# Side-chain swaps in a minibinder for an ABM domain-containing protein

The target is an ABM domain-containing protein from Rivularia sp. PCC 7116.

Target sequence: MDAKTTFQSKEFKQKEVIMSGQQTQQTLQQRLHSTLDNPNQPFALLTTVRVKDKAAGDRLEAAMQTVVEKSRQEAGNITYHVNRDANDPTIFYFYDRWNSIDAVDFHEQTEYFKAGLVVLKEVIAEPPTTTILQIAY

Starting minibinder: SEERERLIAILKLRISDTKQFIDFLRGKRKAVEAAGADDPENAKEIAMTQQLEREAEQYLAEVQRELAAVQ

Folding the sequences together gives this model.
Amino acid sequence: MDAKTTFQSKEFKQKEVIMSGQQTQQTLQQRLHSTLDNPNQPFALLTTVRVKDKAAGDRLEAAMQTVVEKSRQEAGNITYHVNRDANDPTIFYFYDRWNSIDAVDFHEQTEYFKAGLVVLKEVIAEPPTTTILQIAY
Amino acid sequence: SEERERLIAILKLRISDTKQFIDFLRGKRKAVEAAGADDPENAKEIAMTQQLEREAEQYLAEVQRELAAVQ
């Protein structure tokens, strides 16, 4: 299971592949390799998450405390922030910076990442969206 | 003090995590080597991973020095 699923690519890829039947959705790892010229270059991810309601958001926020604290101790993590929209308690913005693509691969194999995914799956209202960002400053 | 003890605990966690990351990179490199080190794409991946290993090892040494200085 753990090697088969990441926060946003493996689980949603499997669902989308089944639904499409004819097209394969790119995993986050595939997207990173196709987007970034140097796999060792630093980059950032901006992920938007919508949860079912405020109570679901409170549950996600509580679960993310450990994920944030442990992620920030990873050698490959530059920073990791989880924020809620100030006007809409059902919307989260994850902003995380990594030293390399391998740093994200390692992050996705950790037990606290996997535990965060379990909570996320219970509370999420729709698939998250992730934007890969080049670091300007 | 309590702040000093908290810093020590954080540094020890970083050291442990950094060692795990180094082991992760080494495992990936060895798997690529086993798949065929003479393949040009594999050779490129091996070299890129080795560079990350060196950087992570340097970072580990820096954190270990910081821990020693605080103790």

The structures here are computed rather than measured, so every effect on binding should be read as a prediction.

## F21Y

Phe21, on the binder's first helix, rests against the target's Ala103 and Phe106. Is tyrosine a help, a hindrance, or neither, compared with the starting design, our first parent?

A large hindrance, by prediction. The variant cannot be placed reliably on the target, so there are no new contacts to inspect. In this parent, the added hydroxyl may be hard to accommodate.

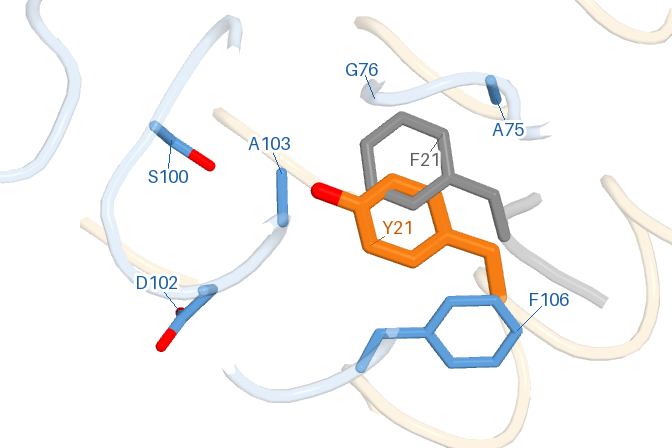
F21Y near the target's Ala103 and Phe106, with the old side chain in gray, the new one in orange and target residues in blue. Dashes in these pictures mark polar contacts in a single prediction; the text follows the consensus of the predictions, so the two can differ.

## R14K

Arg14, also on the first helix, lies against the target's Gln73 and hydrogen-bonds to it. Should we expect lysine to boost binding?

No, expect a steep decline. No convincing binding arrangement emerges. Lysine keeps the positive charge, which suggests that arginine's reach or its flat, hydrogen-bonding tip matters here.

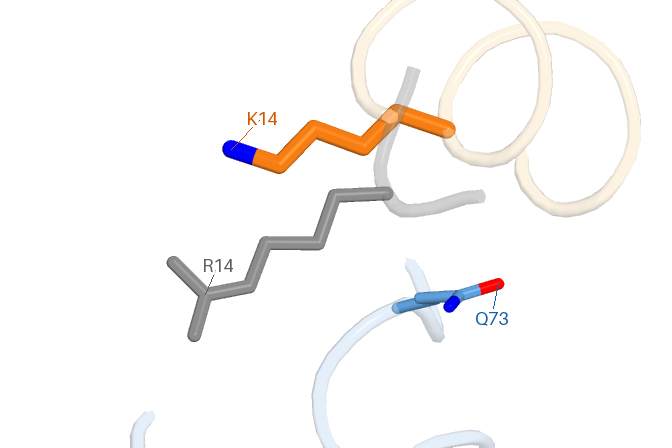
R14K beside the target's Gln73.

## R14I

Isoleucine is next in place of Arg14, the partner of the target's Gln73. Is this swap beneficial, detrimental, or neutral?

Strongly detrimental in the model, which leaves the binder's position uncertain. A short hydrocarbon side chain cannot supply the hydrogen bond to Gln73, a plausible cause. Arg14 stays.

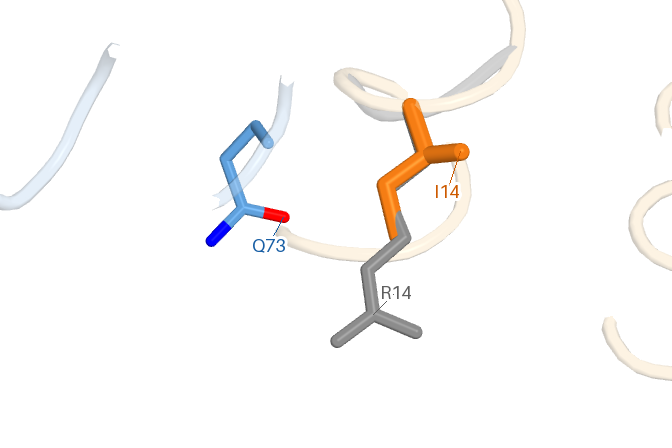
R14I, overlaid on the parent's pose, with the target's Gln73.

## L52Q

On the binder's second helix, Leu52 nestles against the target's Asn40, Ser100 and Asp102. Does glutamine help, hinder, or do neither?

It is predicted to hinder. Gln52 hydrogen-bonds to those same residues and still leans on Asn40, while the binder's Lys28 gains packing against Asp102. The new bonds may not repay the cost of stripping water from glutamine, so polar neighbors need not call for a polar side chain.

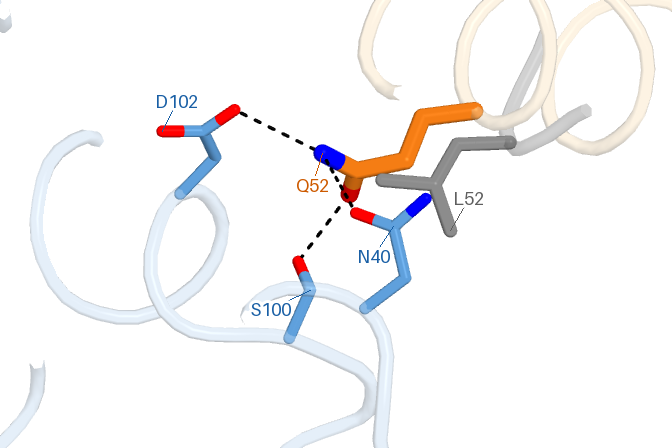
L52Q among the target's Asn40, Ser100 and Asp102.

## M48Q

Met48, on the second helix, lies along Pro39 and Asn40 in a target loop, with a backbone hydrogen bond to Asn40. Is glutamine likely to strengthen binding?

No, a sharp drop is expected, and the variant finds no dependable placement. Glutamine may give up methionine's nonpolar packing without offering enough in return.

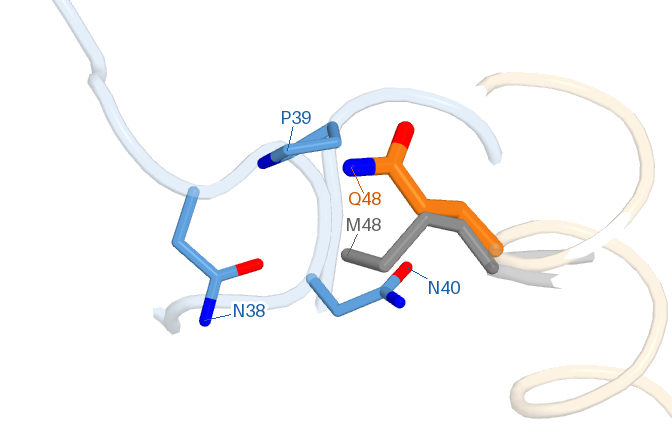
M48Q next to the target's Asn38, Pro39 and Asn40.

## M48R

The parent still has Met48 against the target's Pro39 and Asn40. Which word fits a swap to arginine: beneficial, detrimental, or neutral?

Beneficial, by a large computed margin. Arg48 keeps the packing and the backbone hydrogen bond, then adds another hydrogen bond to Asn40 and a salt bridge to the target's Asp102. Its long stem seems to stand in for methionine while its charged tip reaches the acid. This variant becomes the parent.

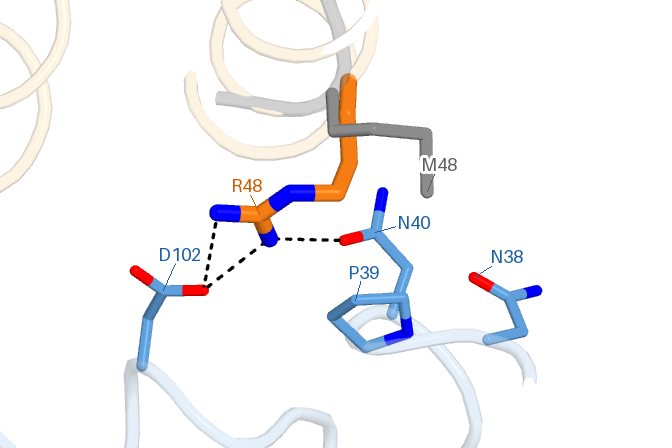
M48R with the target's Asn38, Pro39, Asn40 and Asp102.

## R48L

The binder's Arg48 now spans the target's Pro39, Asn40 and Asp102. What is the verdict on leucine: help, hindrance, or neither?

A predicted hindrance. Leu48 still sits against Pro39 and Asn40 and retains the backbone hydrogen bond, but the extra hydrogen bond and the salt bridge disappear. Packing alone apparently does only part of the job.

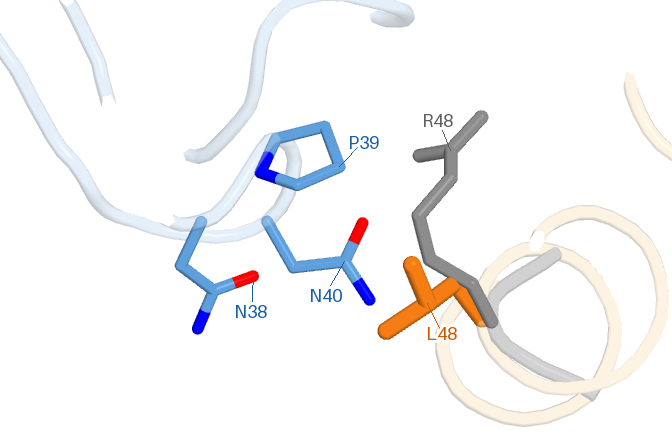
R48L near the target's Asn38, Pro39 and Asn40, with the parent overlaid on the variant's pose.

## R48E

Glutamate reverses the charge of the binder's Arg48, which touches the target's Pro39 and Asn40 and pairs with Asp102. Should we expect a boost?

No, expect binding to fall heavily. The modeled complex is too uncertain to read, but repulsion between glutamate and Asp102 is a reasonable explanation.

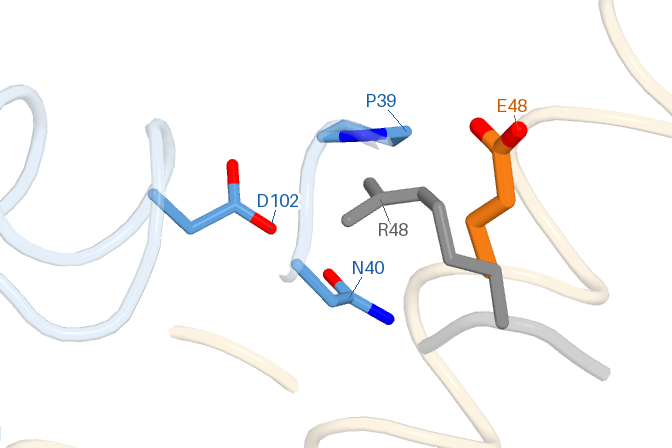
R48E with the target's Pro39, Asn40 and Asp102.

## Q20Y

Back on the first helix, Gln20 leans on the target's Phe106. Would you call tyrosine beneficial, detrimental, or neutral?

Severely detrimental, the prediction says, with no trustworthy fit to the target. Aromatic rings can pack well together, but this one may be too bulky or rigid for the space beside Phe106.

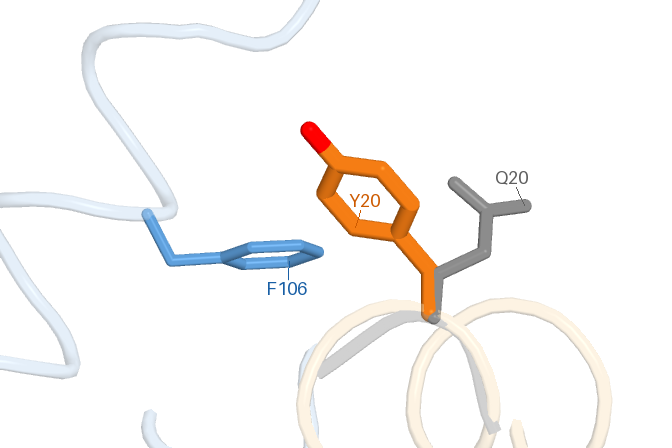
Q20Y, overlaid on the parent's pose, beside the target's Phe106.

## F21V

In the current parent, Phe21 contacts the target's Asp102, Ala103 and Phe106. Is valine a help, a hindrance, or neither?

A major hindrance in the model, and the binder has no clear place on the target. Valine is hydrophobic but probably too short to cover the same surface, and its branching is less suited to a helix.

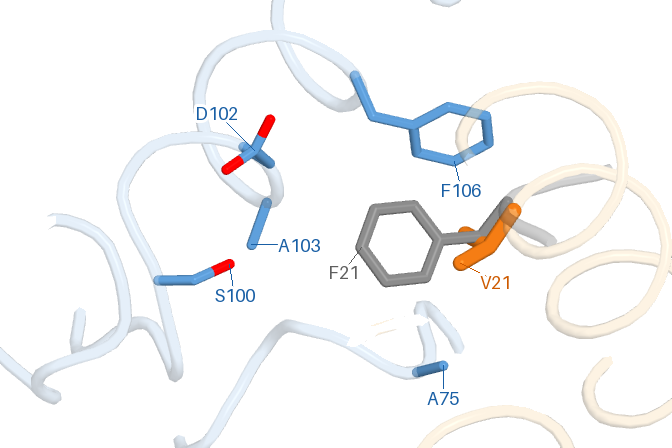
F21V, overlaid on the parent's pose, near the target's Asp102, Ala103 and Phe106.

## F21S

Serine now replaces the binder's Phe21 opposite the target's Asp102, Ala103 and Phe106. Is tighter binding likely?

No, much weaker binding is predicted, again without a reliable complex. Together with valine, this small polar residue suggests that the position needs a large side chain.

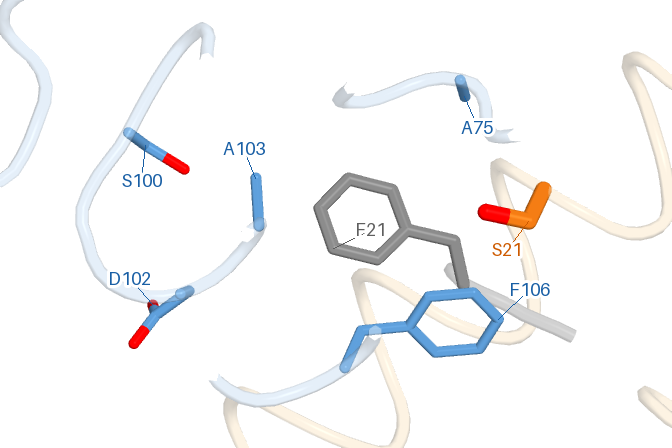
F21S among the target's Ala75, Asp102, Ala103 and Phe106.

## T49L

Thr49, on the binder's second helix, makes no consistent contact with the target. Is leucine beneficial, detrimental, or neutral?

Beneficial, as computed. Leu49 only grazes the target's Asp102, so the contacts do not explain the gain. Leucine favors helices more than threonine does and might steady the segment carrying Arg48. The new parent has both M48R and T49L.

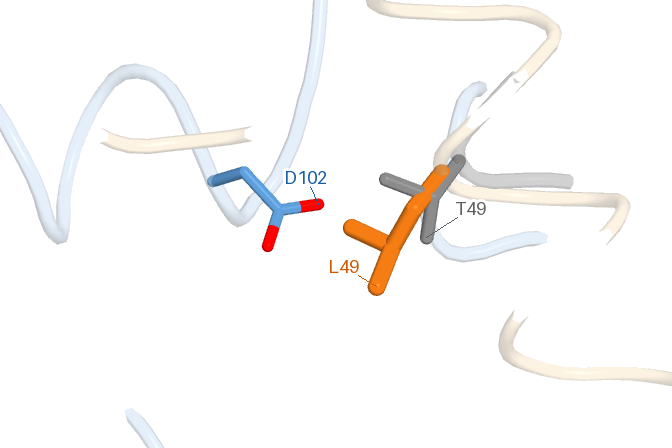
T49L near the target's Asp102.

## R48L alongside Leu49

In this parent, Arg48 still meets the target's Pro39, hydrogen-bonds to Asn40 and pairs with Asp102. Does leucine help, hinder, or do neither in this setting?

It hinders greatly, according to the prediction, and this time no credible binding arrangement appears. Losing arginine's polar contacts remains the likely cause, though the contacts do not show why the penalty is larger.

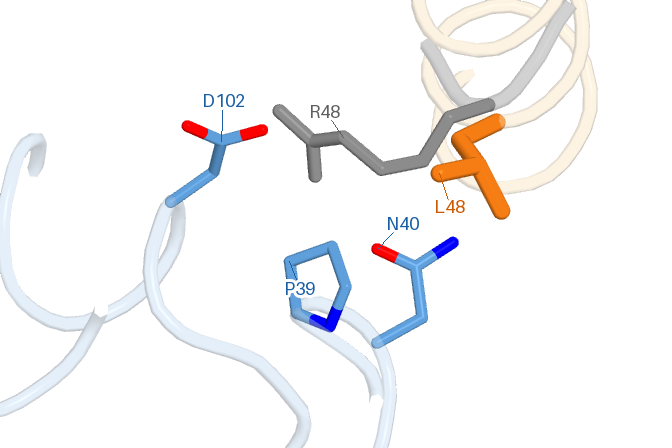
R48L with the target's Pro39, Asn40 and Asp102.

## F24L

Phe24, on the first helix, covers Asp105, Phe106 and Gln109 along a target helix. Should we expect leucine to improve binding?

No, expect a decline. Leu24 reaches only Phe106. Elsewhere the binder's Ile10 and Asp17 settle against the target's Gln73 and Phe106, respectively, but that seems not to make up for the ring's broad coverage.

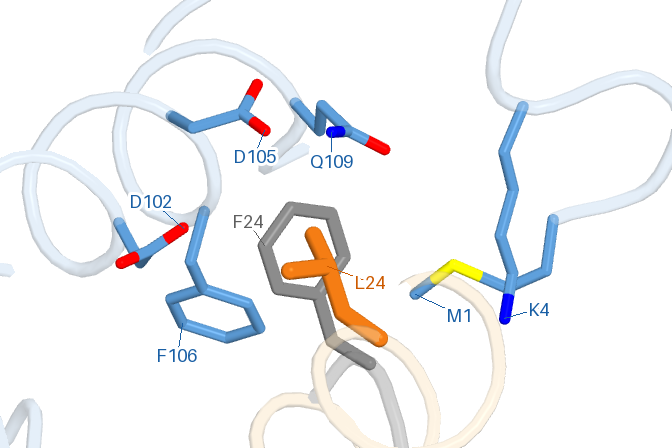
F24L facing the target's Asp105, Phe106 and Gln109.

## F21Y alongside Arg48 and Leu49

The parent's Phe21 sits against the target's Asp102, Ala103 and Phe106. With M48R and T49L in place, is tyrosine beneficial, detrimental, or neutral?

Roughly neutral in the model. Tyr21 keeps Ala103 and Phe106 and trades Asp102 for the target's Ala75, while the binder's Leu25 also loses touch with Asp102. This swap fared far worse in the starting design, so the improved parent may be better able to absorb the hydroxyl. Phe21 is retained.

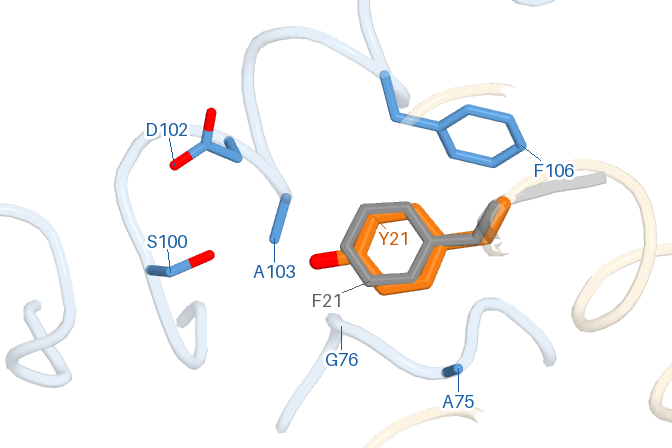
F21Y among the target's Ala75, Asp102, Ala103 and Phe106.

## Q51T

Gln51, on the second helix, just brushes the target's Asn40. Is threonine a help, a hindrance, or neither?

Neither, really, as far as the prediction goes. Thr51 makes the same glancing contact, suggesting that this position contributes little to the interface. The parent is unchanged.

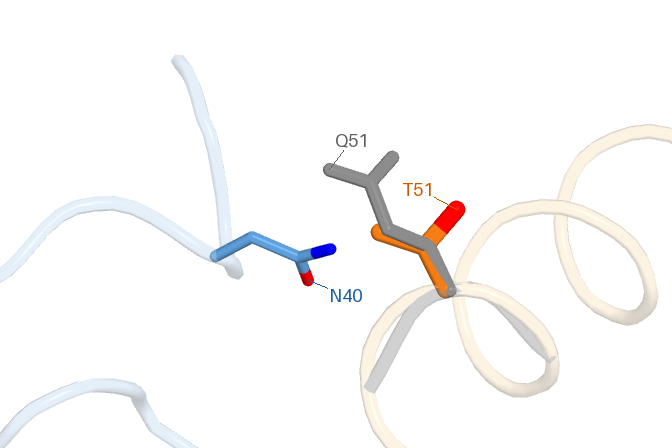
Q51T beside the target's Asn40.

## Q20L

The binder's Gln20 still rests on the target's Phe106. Should leucine give binding a boost?

No, expect about the same binding. Leu20 lies against Phe106 too. Given the tyrosine result, size and shape may matter more here than polarity. Gln20 stays.

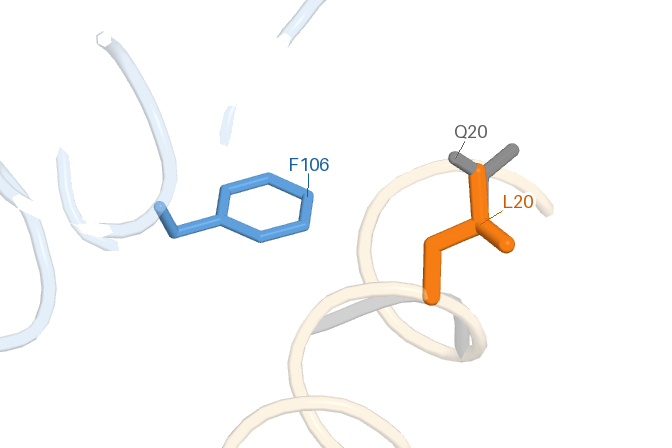
Q20L beside the target's Phe106.

## D17L

In this parent, Asp17 on the first helix only skims the target's Lys70, Gln73, Glu74 and Phe106. Is leucine beneficial, detrimental, or neutral?

Beneficial, with a large predicted gain. Leu17 tucks against the target's Gln73 and Tyr112. It probably fills the space better, and removing a negative charge near Glu74 may also help. The swap is kept.

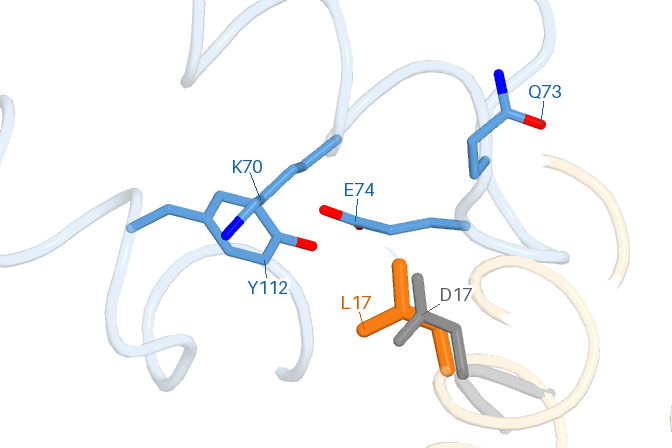
D17L with the target's Lys70, Gln73, Glu74 and Tyr112.

## D17L, M48R and T49L together

The best design of the series carries these three swaps. It is predicted to bind far better than the start, with a confidently modeled interface.

Final minibinder: SEERERLIAILKLRISLTKQFIDFLRGKRKAVEAAGADDPENAKEIARLQQLEREAEQYLAEVQRELAAVQ

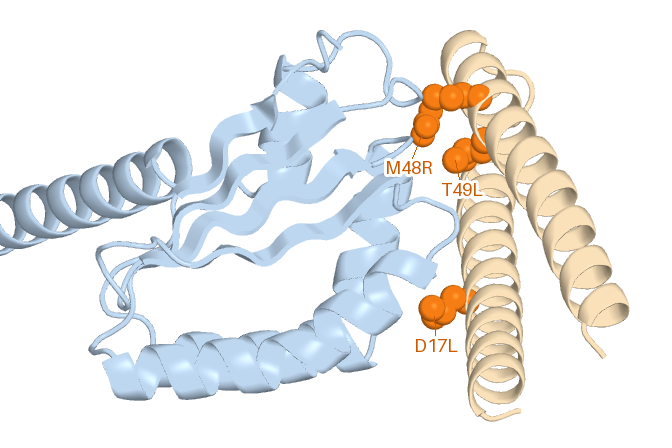
The whole final complex, with the target in pale blue, the binder in pale orange and the side chains that differ from the start as orange spheres.

## What this target wants from a binder

Along the binder's first helix, the predictions favor broad packing against the target helix that carries Asp102 and Phe106. Position 21 does best with an aromatic ring, with phenylalanine more dependable than tyrosine, and position 24 prefers phenylalanine to leucine. Position 20 accepts medium-sized glutamine or leucine. Near the target's Gln73, the favored residues are arginine at 14 for its hydrogen bond and leucine at 17, which also reaches the target's Tyr112.

On the second helix, the models favor arginine at 48, which lies along the target's Pro39 and Asn40 while pairing with Asp102. Leucine is preferred to glutamine at 52 and to threonine at 49, where its benefit may be indirect.

Other binder residues complete the modeled interface but are not varied here. Lys28 forms salt bridges with the target's Asp102 and Asp105, Leu25 meets Asp102, Ile10 and Leu13 lie against Gln73, and Thr18 and Tyr59 contact Ala75.

The predictions argue against shrinking the binder's rings at 21 and 24, placing tyrosine at 20, treating lysine as a substitute for Arg14, or putting an uncharged or acidic residue at 48. They also caution against trading snug nonpolar packing for hydrogen bonds simply because the nearby target residues are polar.